Target, a MarR family winged helix-turn-helix transcriptional regulator from Pseudomonadota: MGEFDVLAALRRKGPPYQLSPNQLQSMVLISSGALTNRINRLEEAALVTRSPDPEDRRGVIVTLTDKGLAVIEDAVVHHLAAEAELIETLDAEERAQLAGLLKKLLQAHED

Starting design, an antibody Fv with a heavy chain (HC) and a light chain (LC), each numbered sequentially: VH: QVQLQQWGAGLLKPSETLSLTCGVYGESLSGHYWSWVRQPPGKRLEWIGEISSSGTTYYHPSLKSRVTISLDMSKNQFSLNLTSVTAADTAVYFCARFPSYGDKSSGPWGQGTLVTVSS VL: DIQMTQSPSFVSASVGDRVTITCRASQGDFYRLAWYQQKPGKAPKLVIYAADKLQSGVPSRFSGSGSGTEFTLTISSLQPEDFATYYCQHGSSDLSFGQGTKLEIK

Backbone model:
């Protein structure tokens, strides 16, 4: 259910629950086409809306609707509870250490 | 499905005004940008400008002083006027529907009108 | 203003060949990147939008890819009807088109 990843990213952003497609792609880590398809399906279901970027009228801002917020908040109790428990076993320093270790591994495979 | 058909004079003398009309069939003008794009012989496509269904116009800065795009909701048509033409305005002119948002598909396009400005 | 640079400018290929065309954009907005096919005397025809979404009615041998500032159009097995000029386009406010890639029969 990849559509919930998009809703979750928007919810995590906080009010007014807005992200560009470029920002969403960086948070959801999926192909361009898959993300566009998910945004289209969410808009058809009235869970998100598109609006113009204030600085470029053809730019896109994706916003949760009231219906979309209700859907993701209902789902969060069930889907993300276990993930939140996993994250809660690590404190802020441990999360920073894990991020550092992952970065070290990525750098080791560079040319 | 939606179709665009365009008409207007294709042969002009320098200093005349180019005037083209695009008719939209199969939907109303609401909710889109109605655009003019031209292509000089052997060159890339060049966006000229567009009009929204509310009547707001946007023009390429290089043409802004000479371009007028108009909307006729009652006829479901939009038009292009380009004043003071020169040989540099010789091109195929297309009308097209472009989406309000860049992540949506564009089209359809009109069939094109070759406009030749004699010297 | 968004600059669009295509490469190569010209491809000579045979029916059945695989062809890849590249577009570099000065500002990388994958969701606004499109590819058009244009045959002589005809209006451009949308092939790909949002970098890799296939337009309805376009054969599946066409595909798009890319992220950041580099994007590609691939035709997996050329057909006779695919010989045309191809343009990339950024859906900025002023719409920016690449200079084109002419695909000719060898």
């Amino acid at each position: 259910m990849g559509e919930f990843d998009v809703l979750a990213a928007l919810r995590r952003k906080g009010p007014p629950y807005q992200l560009s497609p470029n920002q969403l792609q960086s948070m959801v880590l999926i192909s361009s086409g898959a993300l566009t398809n998910r945004i289209n399906r969410l808009e058809e279901a009235a869970l998100v809306t598109r609006s113009p970027d204030p600085e470029d009228r053809r730019g896109v801002i994706v916003t949760l609707t009231d219906k979309g917020l209700a859907v993701i908040e209902d789902a969060v109790v069930h889907h993300l509870a276990a993930e939140a428990e996993l994250i809660e076993t690590l404190d802020a320093e441990e999360r920073a250490q894990l991020a550092g270790l992952l970065k070290k591994l990525l750098q080791a495979h560079e040319d | 499905q939606v179709q665009l058909q365009q008409w207007g004079a294709g042969l002009l003398k320098p200093s005349e005004t180019l005037s083209l009309t695009c008719g939209v069939y199969g939907e109303s003008l609401s909710g889109h940008y109605w655009s003019w794009v031209r292509q000089p012989p052997g060159k890339r496509l060049e966006w000229i400008g567009e009009i929204s269904s509310s009547g707001t116009t946007y023009y390429h800065p290089s043409l802004k002083s000479r371009v007028t795009i108009s909307l006729d909701m009652s006829k479901n048509q939009f038009s292009l006027n380009l004043t003071s033409v020169t040989a540099a305005d010789t091109a195929v002119y297309f009308c097209a529907r472009f989406p309000s948002y860049g992540d949506k598909s564009s089209g359809p396009w009109g069939q094109g009108t070759l406009v030749t400005v004699s010297s | 203003d968004i600059q669009m640079t295509q490469s190569p400018s010209f491809v000579s290929a045979s029916v059945g060949d695989r062809v890849t065309i590249t577009c570099r954009a000065s500002q990388g907005d994958f969701y606004r990147l499109a590819w058009y096919q244009q045959k002589p005397g005809k209006a451009p025809k949308l092939v790909i939008y949002a970098a890799d979404k296939l337009q309805s009615g376009v054969p599946s041998r066409f595909s798009g890819s890319g992220s950041g500032t580099e994007f590609t159009l691939t035709i997996s097995s050329l057909q006779p009807e695919d010989f045309a000029t191809y343009y990339c386009q950024h859906g900025s406010s002023d719409l920016s088109f690449g200079q084109g890639t002419k695909l000719e029969i060898k």

Every structure and every verdict below comes from computation: a structure prediction model scores the interface, and no assay has tested any of these designs.

### Step 1: HC Ser100 and Gly102

Two swaps arrive together in CDR-H3: HC serine 100 to glutamate and HC glycine 102 to alanine. Ser100 makes only light contact with the target's Arg57 and Arg58, while Gly102 shares a backbone-to-backbone hydrogen bond with Arg58.

The double swap is predicted to bind more tightly, so both changes carry forward. In the new model Ala102 rests against Arg58 in place of the backbone bond, Glu100 has no steady contact, and HC Tyr33 loses its touch on Arg57. A negative charge near two arginines may help even without a fixed partner, but the pair was tried together and neither swap can claim the gain.

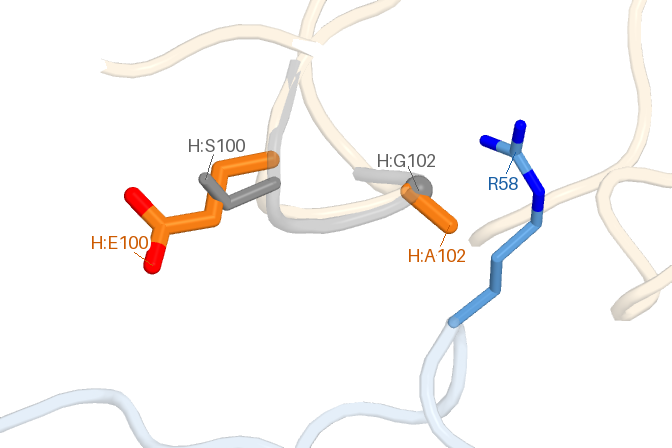
Close-up of HC glycine 102 to alanine and HC serine 100 to glutamate beside the target's Arg58, with old side chains gray, new ones orange and target residues blue. The close-ups each come from a single predicted structure, whose polar contacts are dashed; some don't hold up in repeat predictions, and the text doesn't count them.

### Step 2: HC Tyr101 and Ala102

The next swaps are HC tyrosine 101 to isoleucine and HC alanine 102 to serine. Tyr101, also in CDR-H3, reaches across the target's Arg50, Ser51, Pro52 and Val60, and its side chain hydrogen-bonds to the backbone of Arg50. Ala102 sits against Arg58.

This version comes out behind in the prediction, and the best design so far keeps Tyr101 and Ala102. Ile101 touches only Arg50 and Val60. Ser102 still meets Arg58 and adds a side-chain hydrogen bond to its backbone, while HC Asp103 presses closer to Arg50. Isoleucine has neither ring nor hydroxyl, which probably accounts for the lost contacts at 101, though the serine's share of the result stays unknown.

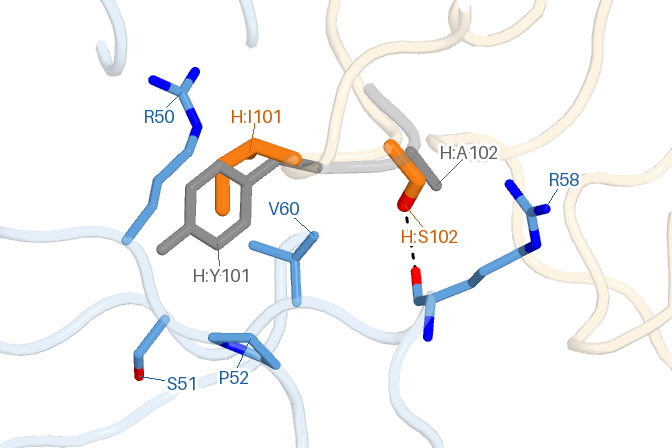
Close-up of HC tyrosine 101 to isoleucine and HC alanine 102 to serine, with the target's Arg50, Ser51, Pro52, Arg58 and Val60.

### Step 3: HC Tyr101 alone

Here HC tyrosine 101 to histidine is the only change. The tyrosine's contacts are those of the previous step: Arg50, Ser51, Pro52 and Val60, plus the hydrogen bond to Arg50's backbone.

Histidine makes a poorer predicted binder, and Tyr101 stays. His101 keeps Arg50, Ser51 and Val60 but gives up Pro52 and the hydrogen bond. Some light-chain contacts fade too, including the hydrogen bond from LC Ser93 to Asp56. Histidine is aromatic but smaller, so it likely covers less of this surface.

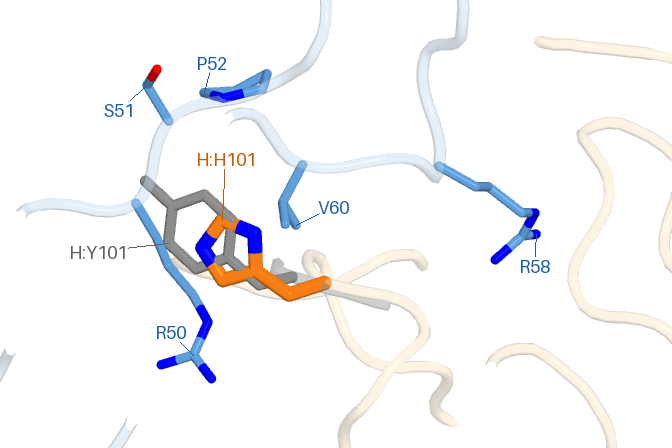
Close-up of HC tyrosine 101 to histidine, with the target's Arg50, Ser51, Pro52, Arg58 and Val60.

### Step 4: LC Arg32

Attention moves to CDR-L1 and the swap of LC arginine 32 to proline. Arg32 forms a salt bridge with the target's Asp56.

The predicted loss is large, and Arg32 remains. The model gives no trustworthy position for Pro32, so its new contacts can't be read. Proline carries no charge and cannot replace the salt bridge, which is a likely part of the cause.

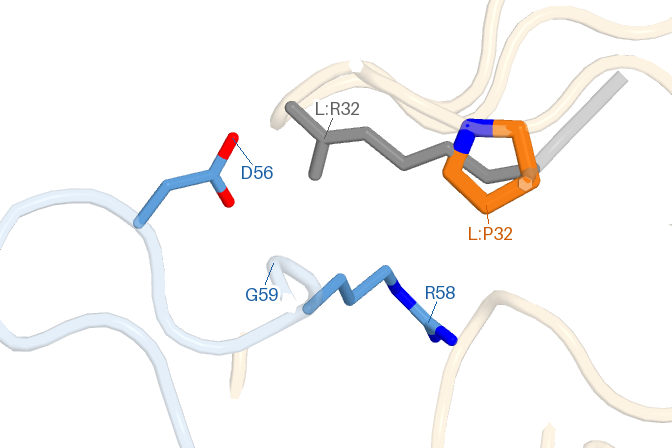
Close-up of LC arginine 32 to proline, laid onto the earlier design's pose, with the target's Asp56, Arg58 and Gly59.

### Step 5: LC Ser93

In CDR-L3, LC serine 93 to tyrosine is tried. Ser93 is small and busy: its side chain hydrogen-bonds to Asp56, and its backbone hydrogen-bonds to Arg57.

With tyrosine there, the design is predicted to bind much more weakly, and the serine is kept. Tyr93 is not placed reliably either. The likeliest reason is size, since a bulky ring has to go where a small side chain sat close to the target.

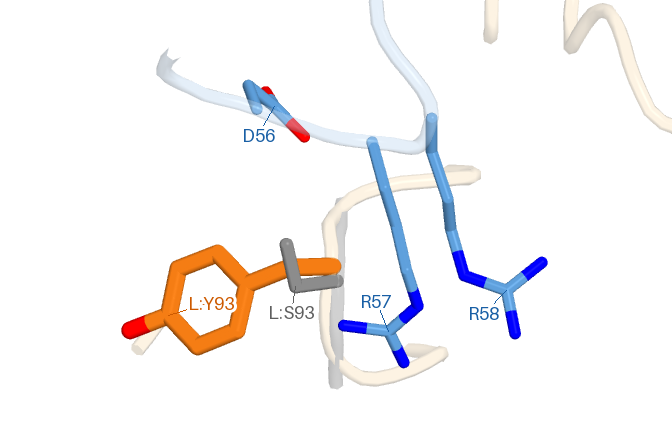
Close-up of LC serine 93 to tyrosine, with the target's Asp56, Arg57 and Arg58.

### Step 6: LC Leu95

Also in CDR-L3, LC leucine 95 becomes glutamine. Leu95 lies against the target's Arg58.

The glutamine version is a better predicted binder and becomes the best design so far. Gln95 itself has only slight contact with Arg58, and the visible gains are on the heavy chain: Tyr33 now meets Arg58, and the backbones of Pro99 and Glu100 both hydrogen-bond to it. In exchange, HC Glu50 drops its salt bridge with Arg58, and Tyr101 and Ala102 lose some contact. A polar side chain may simply be more at ease than a greasy one beside a charged arginine.

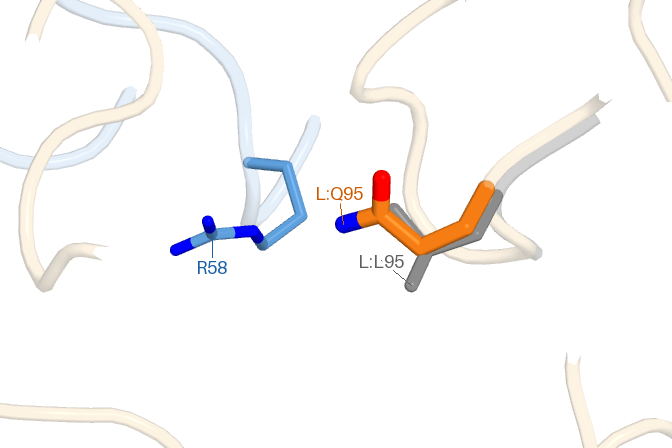
Close-up of LC leucine 95 to glutamine, with the target's Arg58.

### Step 7: HC Asp103

HC aspartate 103 to leucine returns to CDR-H3. Asp103 forms a salt bridge with the target's Arg50.

This swap falls far behind in the prediction, so Asp103 stays. Leu103 does find contacts, touching Thr36, Ile39, Arg50 and Val60, and Glu50 regains a salt bridge with Arg58. But Tyr101 loses its hydrogen bond to Arg50's backbone, HC Lys104 loses a salt bridge with Glu43, and Glu100 loses its backbone bond to Arg58. The new greasy contacts apparently do not repay the loss of a negative charge beside Arg50.

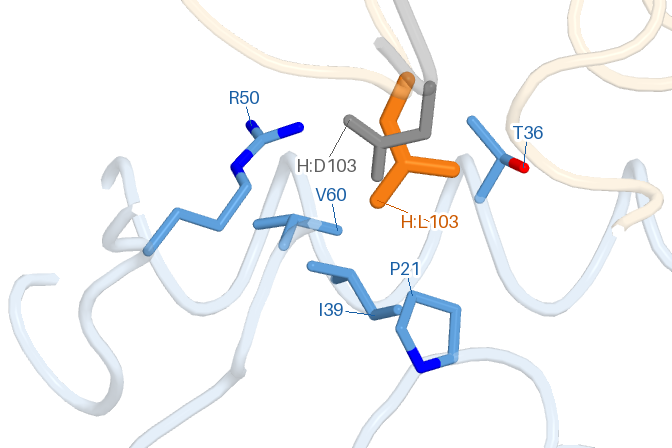
Close-up of HC aspartate 103 to leucine, with the target's Pro21, Thr36, Ile39, Arg50 and Val60.

### Step 8: HC Pro99 and LC Asp29

This step pairs HC proline 99 to leucine, in CDR-H3, with LC aspartate 29 to glutamate, in CDR-L1. The backbone of Pro99 hydrogen-bonds to Arg58, and the side chain of Asp29 hydrogen-bonds to Asn22.

The pair is predicted to bind far more weakly, and neither swap is kept. Leu99 retains the backbone bond, but Glu100 next to it loses its own, and Glu29 only grazes Asn22. Tyr33 and Tyr101 even pick up contacts, with Arg57 and Pro52. These modest shifts don't explain so large a drop, nor do they show which swap matters more.

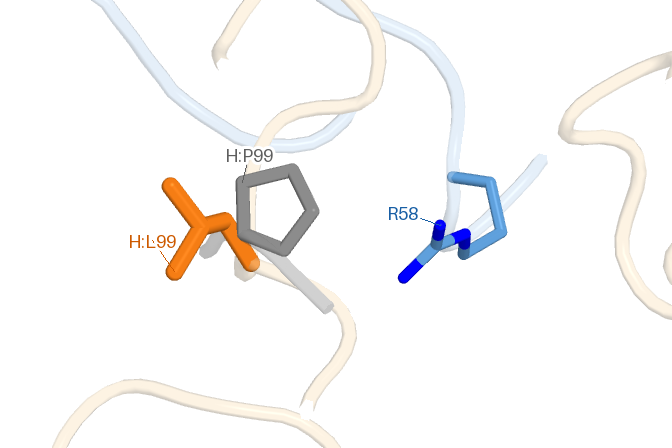
Close-up of HC proline 99 to leucine, with the target's Arg58.

### Step 9: HC Glu100 and LC Arg32

Now HC glutamate 100 to alanine is combined with LC arginine 32 to proline. Glu100 offers a backbone hydrogen bond to Arg58, and Arg32 holds its salt bridge with Asp56.

The combination comes out far behind, leaving the best design so far unchanged. Neither new residue has a dependable position. Proline at LC 32 already brought a large predicted loss by itself, so this result says little about Glu100.

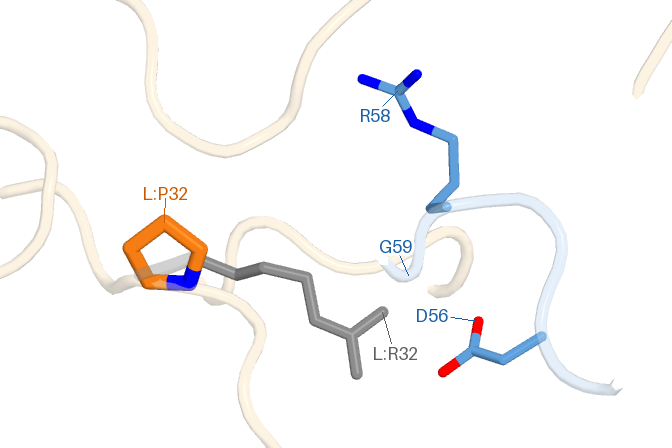
Close-up of LC arginine 32 to proline, laid onto the earlier design's pose, with the target's Asp56, Arg58 and Gly59.

### Step 10: HC Glu100 and Ala102

HC glutamate 100 to alanine returns, this time with HC alanine 102 to glycine. Glu100 still gives its backbone bond to Arg58, and Ala102 lightly contacts Arg58 and Val60.

A large predicted loss follows, and both residues stay as they were. Gly102 recovers the backbone-to-backbone bond with Arg58, Glu50 regains its salt bridge there, and Tyr101 reaches Pro52 again, yet none of this rescues the design. Removing a negative charge near Arg57 and Arg58 is a plausible cause, though the glycine could contribute.

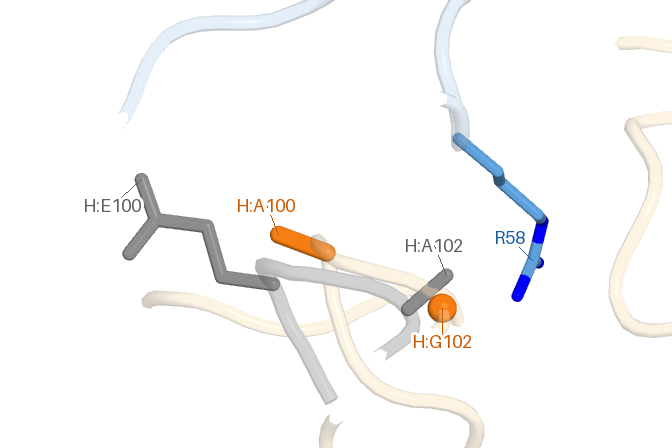
Close-up of HC alanine 102 to glycine and HC glutamate 100 to alanine, with the target's Arg58.

### Step 11: LC Arg32 and Asp52

Two light-chain swaps come together: arginine 32 to glutamine in CDR-L1 and aspartate 52 to asparagine in CDR-L2. Arg32 pairs with Asp56. Asp52 lies against Ser32, and its side chain hydrogen-bonds to the backbone of Ser32 and Gly33.

The result is a much poorer predicted binder, and both original residues remain. Neither replacement is confidently positioned. Both are polar and close in size to what they replace, but uncharged, so losing the salt bridge to Asp56 probably hurts; the asparagine's part can't be separated.

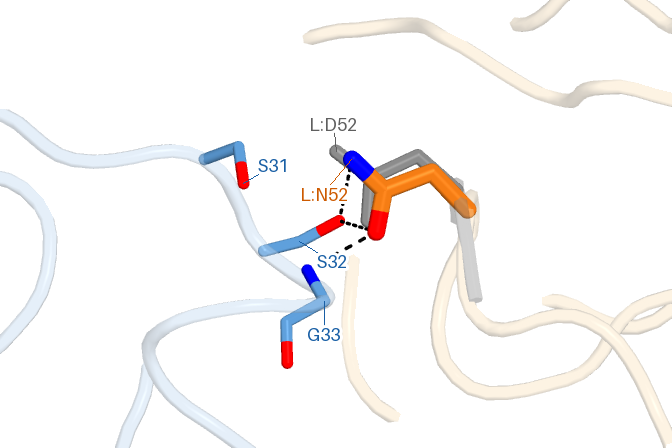
Close-up of LC aspartate 52 to asparagine, with the target's Ser31, Ser32 and Gly33.

### Step 12: LC Phe30

In CDR-L1, LC phenylalanine 30 becomes glycine. Phe30 spreads over the target's Pro21, Asn22, Gln25 and Ser32, and its backbone hydrogen-bonds to Asn22.

Glycine comes out ahead in the prediction and is carried forward. Gly30 keeps only faint contact with Asn22 and Ser32, and Asp29 loses its hydrogen bond to Asn22. CDR-L2, however, engages differently: Ala50 forms a backbone-to-backbone bond with Gly33, Asp52 trades its Ser32 contacts for a hydrogen bond to Ser31, and Lys53 rests on Asn37. Removing a bulky ring may give these neighbors room to settle.

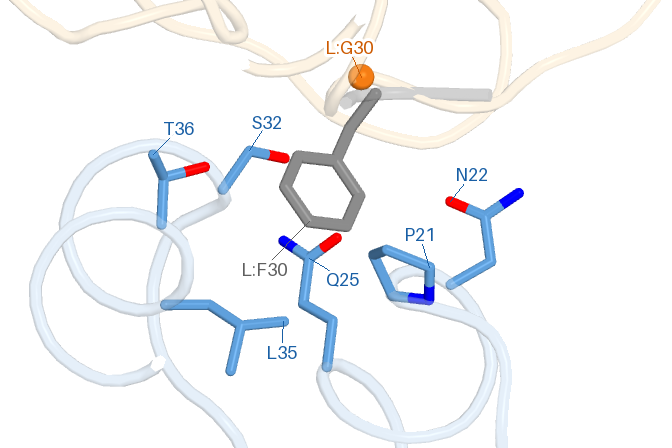
Close-up of LC phenylalanine 30 to glycine, with the target's Pro21, Asn22, Gln25, Ser32, Leu35 and Thr36.

### Step 13: HC Pro99 alone

HC proline 99 to arginine tests this CDR-H3 position by itself. The proline's backbone hydrogen-bonds to Arg58.

Arginine is predicted to bind far more weakly, and Pro99 stays. Arg99 has only slight contact with Arg58, and the backbone bonds from both 99 and Glu100 disappear. Placing one positive charge beside another likely pushes the two apart.

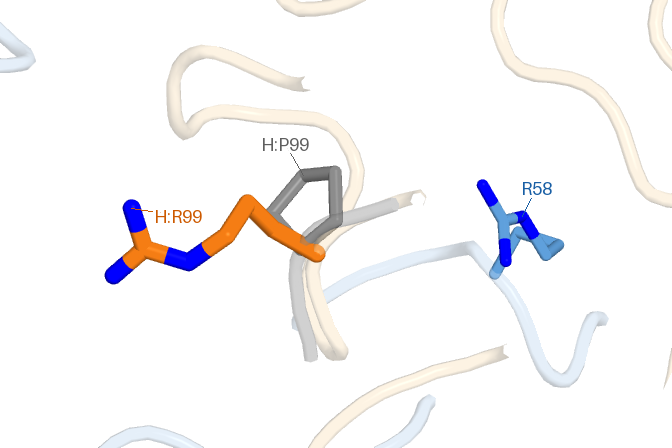
Close-up of HC proline 99 to arginine, with the target's Arg58.

### Step 14: LC Tyr31 and Gly91

LC tyrosine 31 to glycine, in CDR-L1, is joined by LC glycine 91 to phenylalanine, in CDR-L3. Tyr31 covers Pro21, Asn22 and Val60, and its side chain hydrogen-bonds to Val60's backbone. Gly91 has a slight contact with Arg58.

Together they bring a large predicted loss, and neither is adopted. The model settles on no reliable position for either residue. Glycine cannot supply the tyrosine's ring or hydroxyl, which fits the drop, but the added bulk at 91 may matter as well.

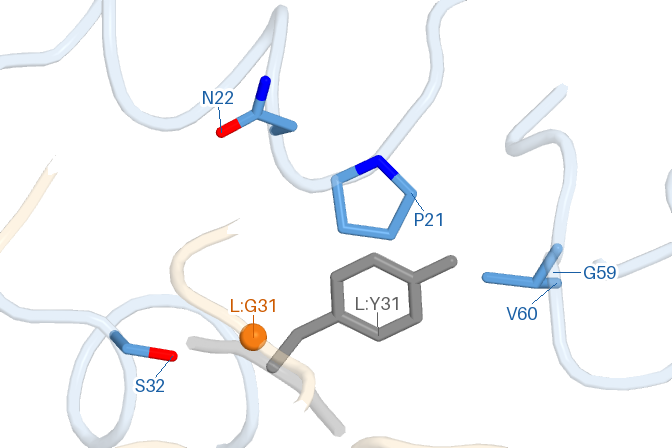
Close-up of LC tyrosine 31 to glycine, with the target's Pro21, Asn22, Ser32, Gly59 and Val60.

### Step 15: LC Asp52 alone

LC aspartate 52 to valine isolates this CDR-L2 position. Asp52's side chain hydrogen-bonds to Ser31 and to the backbone of Gly33.

The valine version falls far behind in the prediction, and Asp52 is retained. Val52 still touches Gly33, but Ala50 loses its backbone bond there and Lys53 its contact with Asn37. Valine's side chain cannot hydrogen-bond, which is the likely weakness.

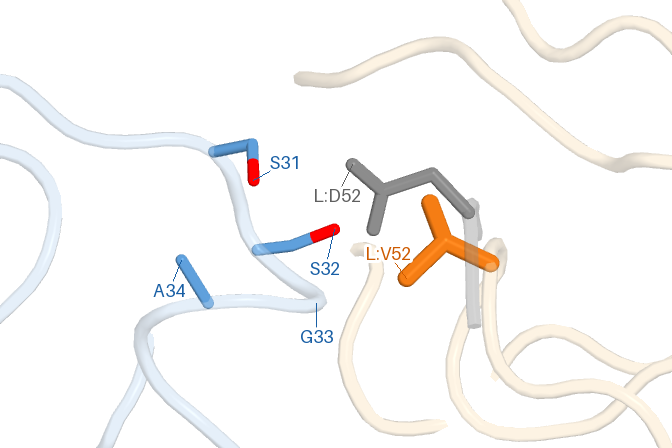
Close-up of LC aspartate 52 to valine, with the target's Ser31, Ser32, Gly33 and Ala34.

### The design that stands at the end

The overall best is the design from step 12, predicted to bind far more tightly than the start. It carries HC Glu100 and Ala102 with LC Gly30 and Gln95: VH: QVQLQQWGAGLLKPSETLSLTCGVYGESLSGHYWSWVRQPPGKRLEWIGEISSSGTTYYHPSLKSRVTISLDMSKNQFSLNLTSVTAADTAVYFCARFPEYADKSSGPWGQGTLVTVSS VL: DIQMTQSPSFVSASVGDRVTITCRASQGDGYRLAWYQQKPGKAPKLVIYAADKLQSGVPSRFSGSGSGTEFTLTISSLQPEDFATYYCQHGSSDQSFGQGTKLEIK

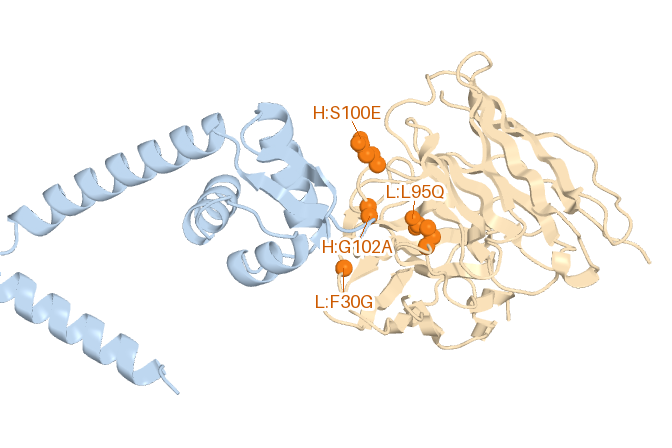
The whole final complex, with the target pale blue, the binder pale orange and the side chains that differ from the start shown as orange spheres.

### What this target wants from a binder

The predictions favor a binder that answers the target's charges. Arg50, Arg57 and Arg58 call for negative side chains: HC Asp103 opposite Arg50 is the best supported, HC Glu50 pairs with Arg57 but was never varied, and HC Glu100 looks helpful, though it was only changed in company. Asp56 calls for a positive partner, and LC Arg32 fills that role; every design without it fares far worse.

Two tyrosines cover the surface between. HC Tyr101 beats both isoleucine and histidine in the prediction, while the case for LC Tyr31 rests on a single paired swap. LC Asp52 should keep a side chain that hydrogen-bonds near Ser31 and Gly33; valine fails there, and asparagine remains unresolved.

Elsewhere, less is better. Glycine is favored over phenylalanine at LC 30, small serine over tyrosine at LC 93, and polar glutamine over leucine at LC 95. HC Pro99 is best left alone, and alanine at HC 102 is a reasonable but unisolated choice. The things to avoid are added positive charge near Arg58, greasy replacements for charged residues that have a partner, and bulk where the light chain sits close.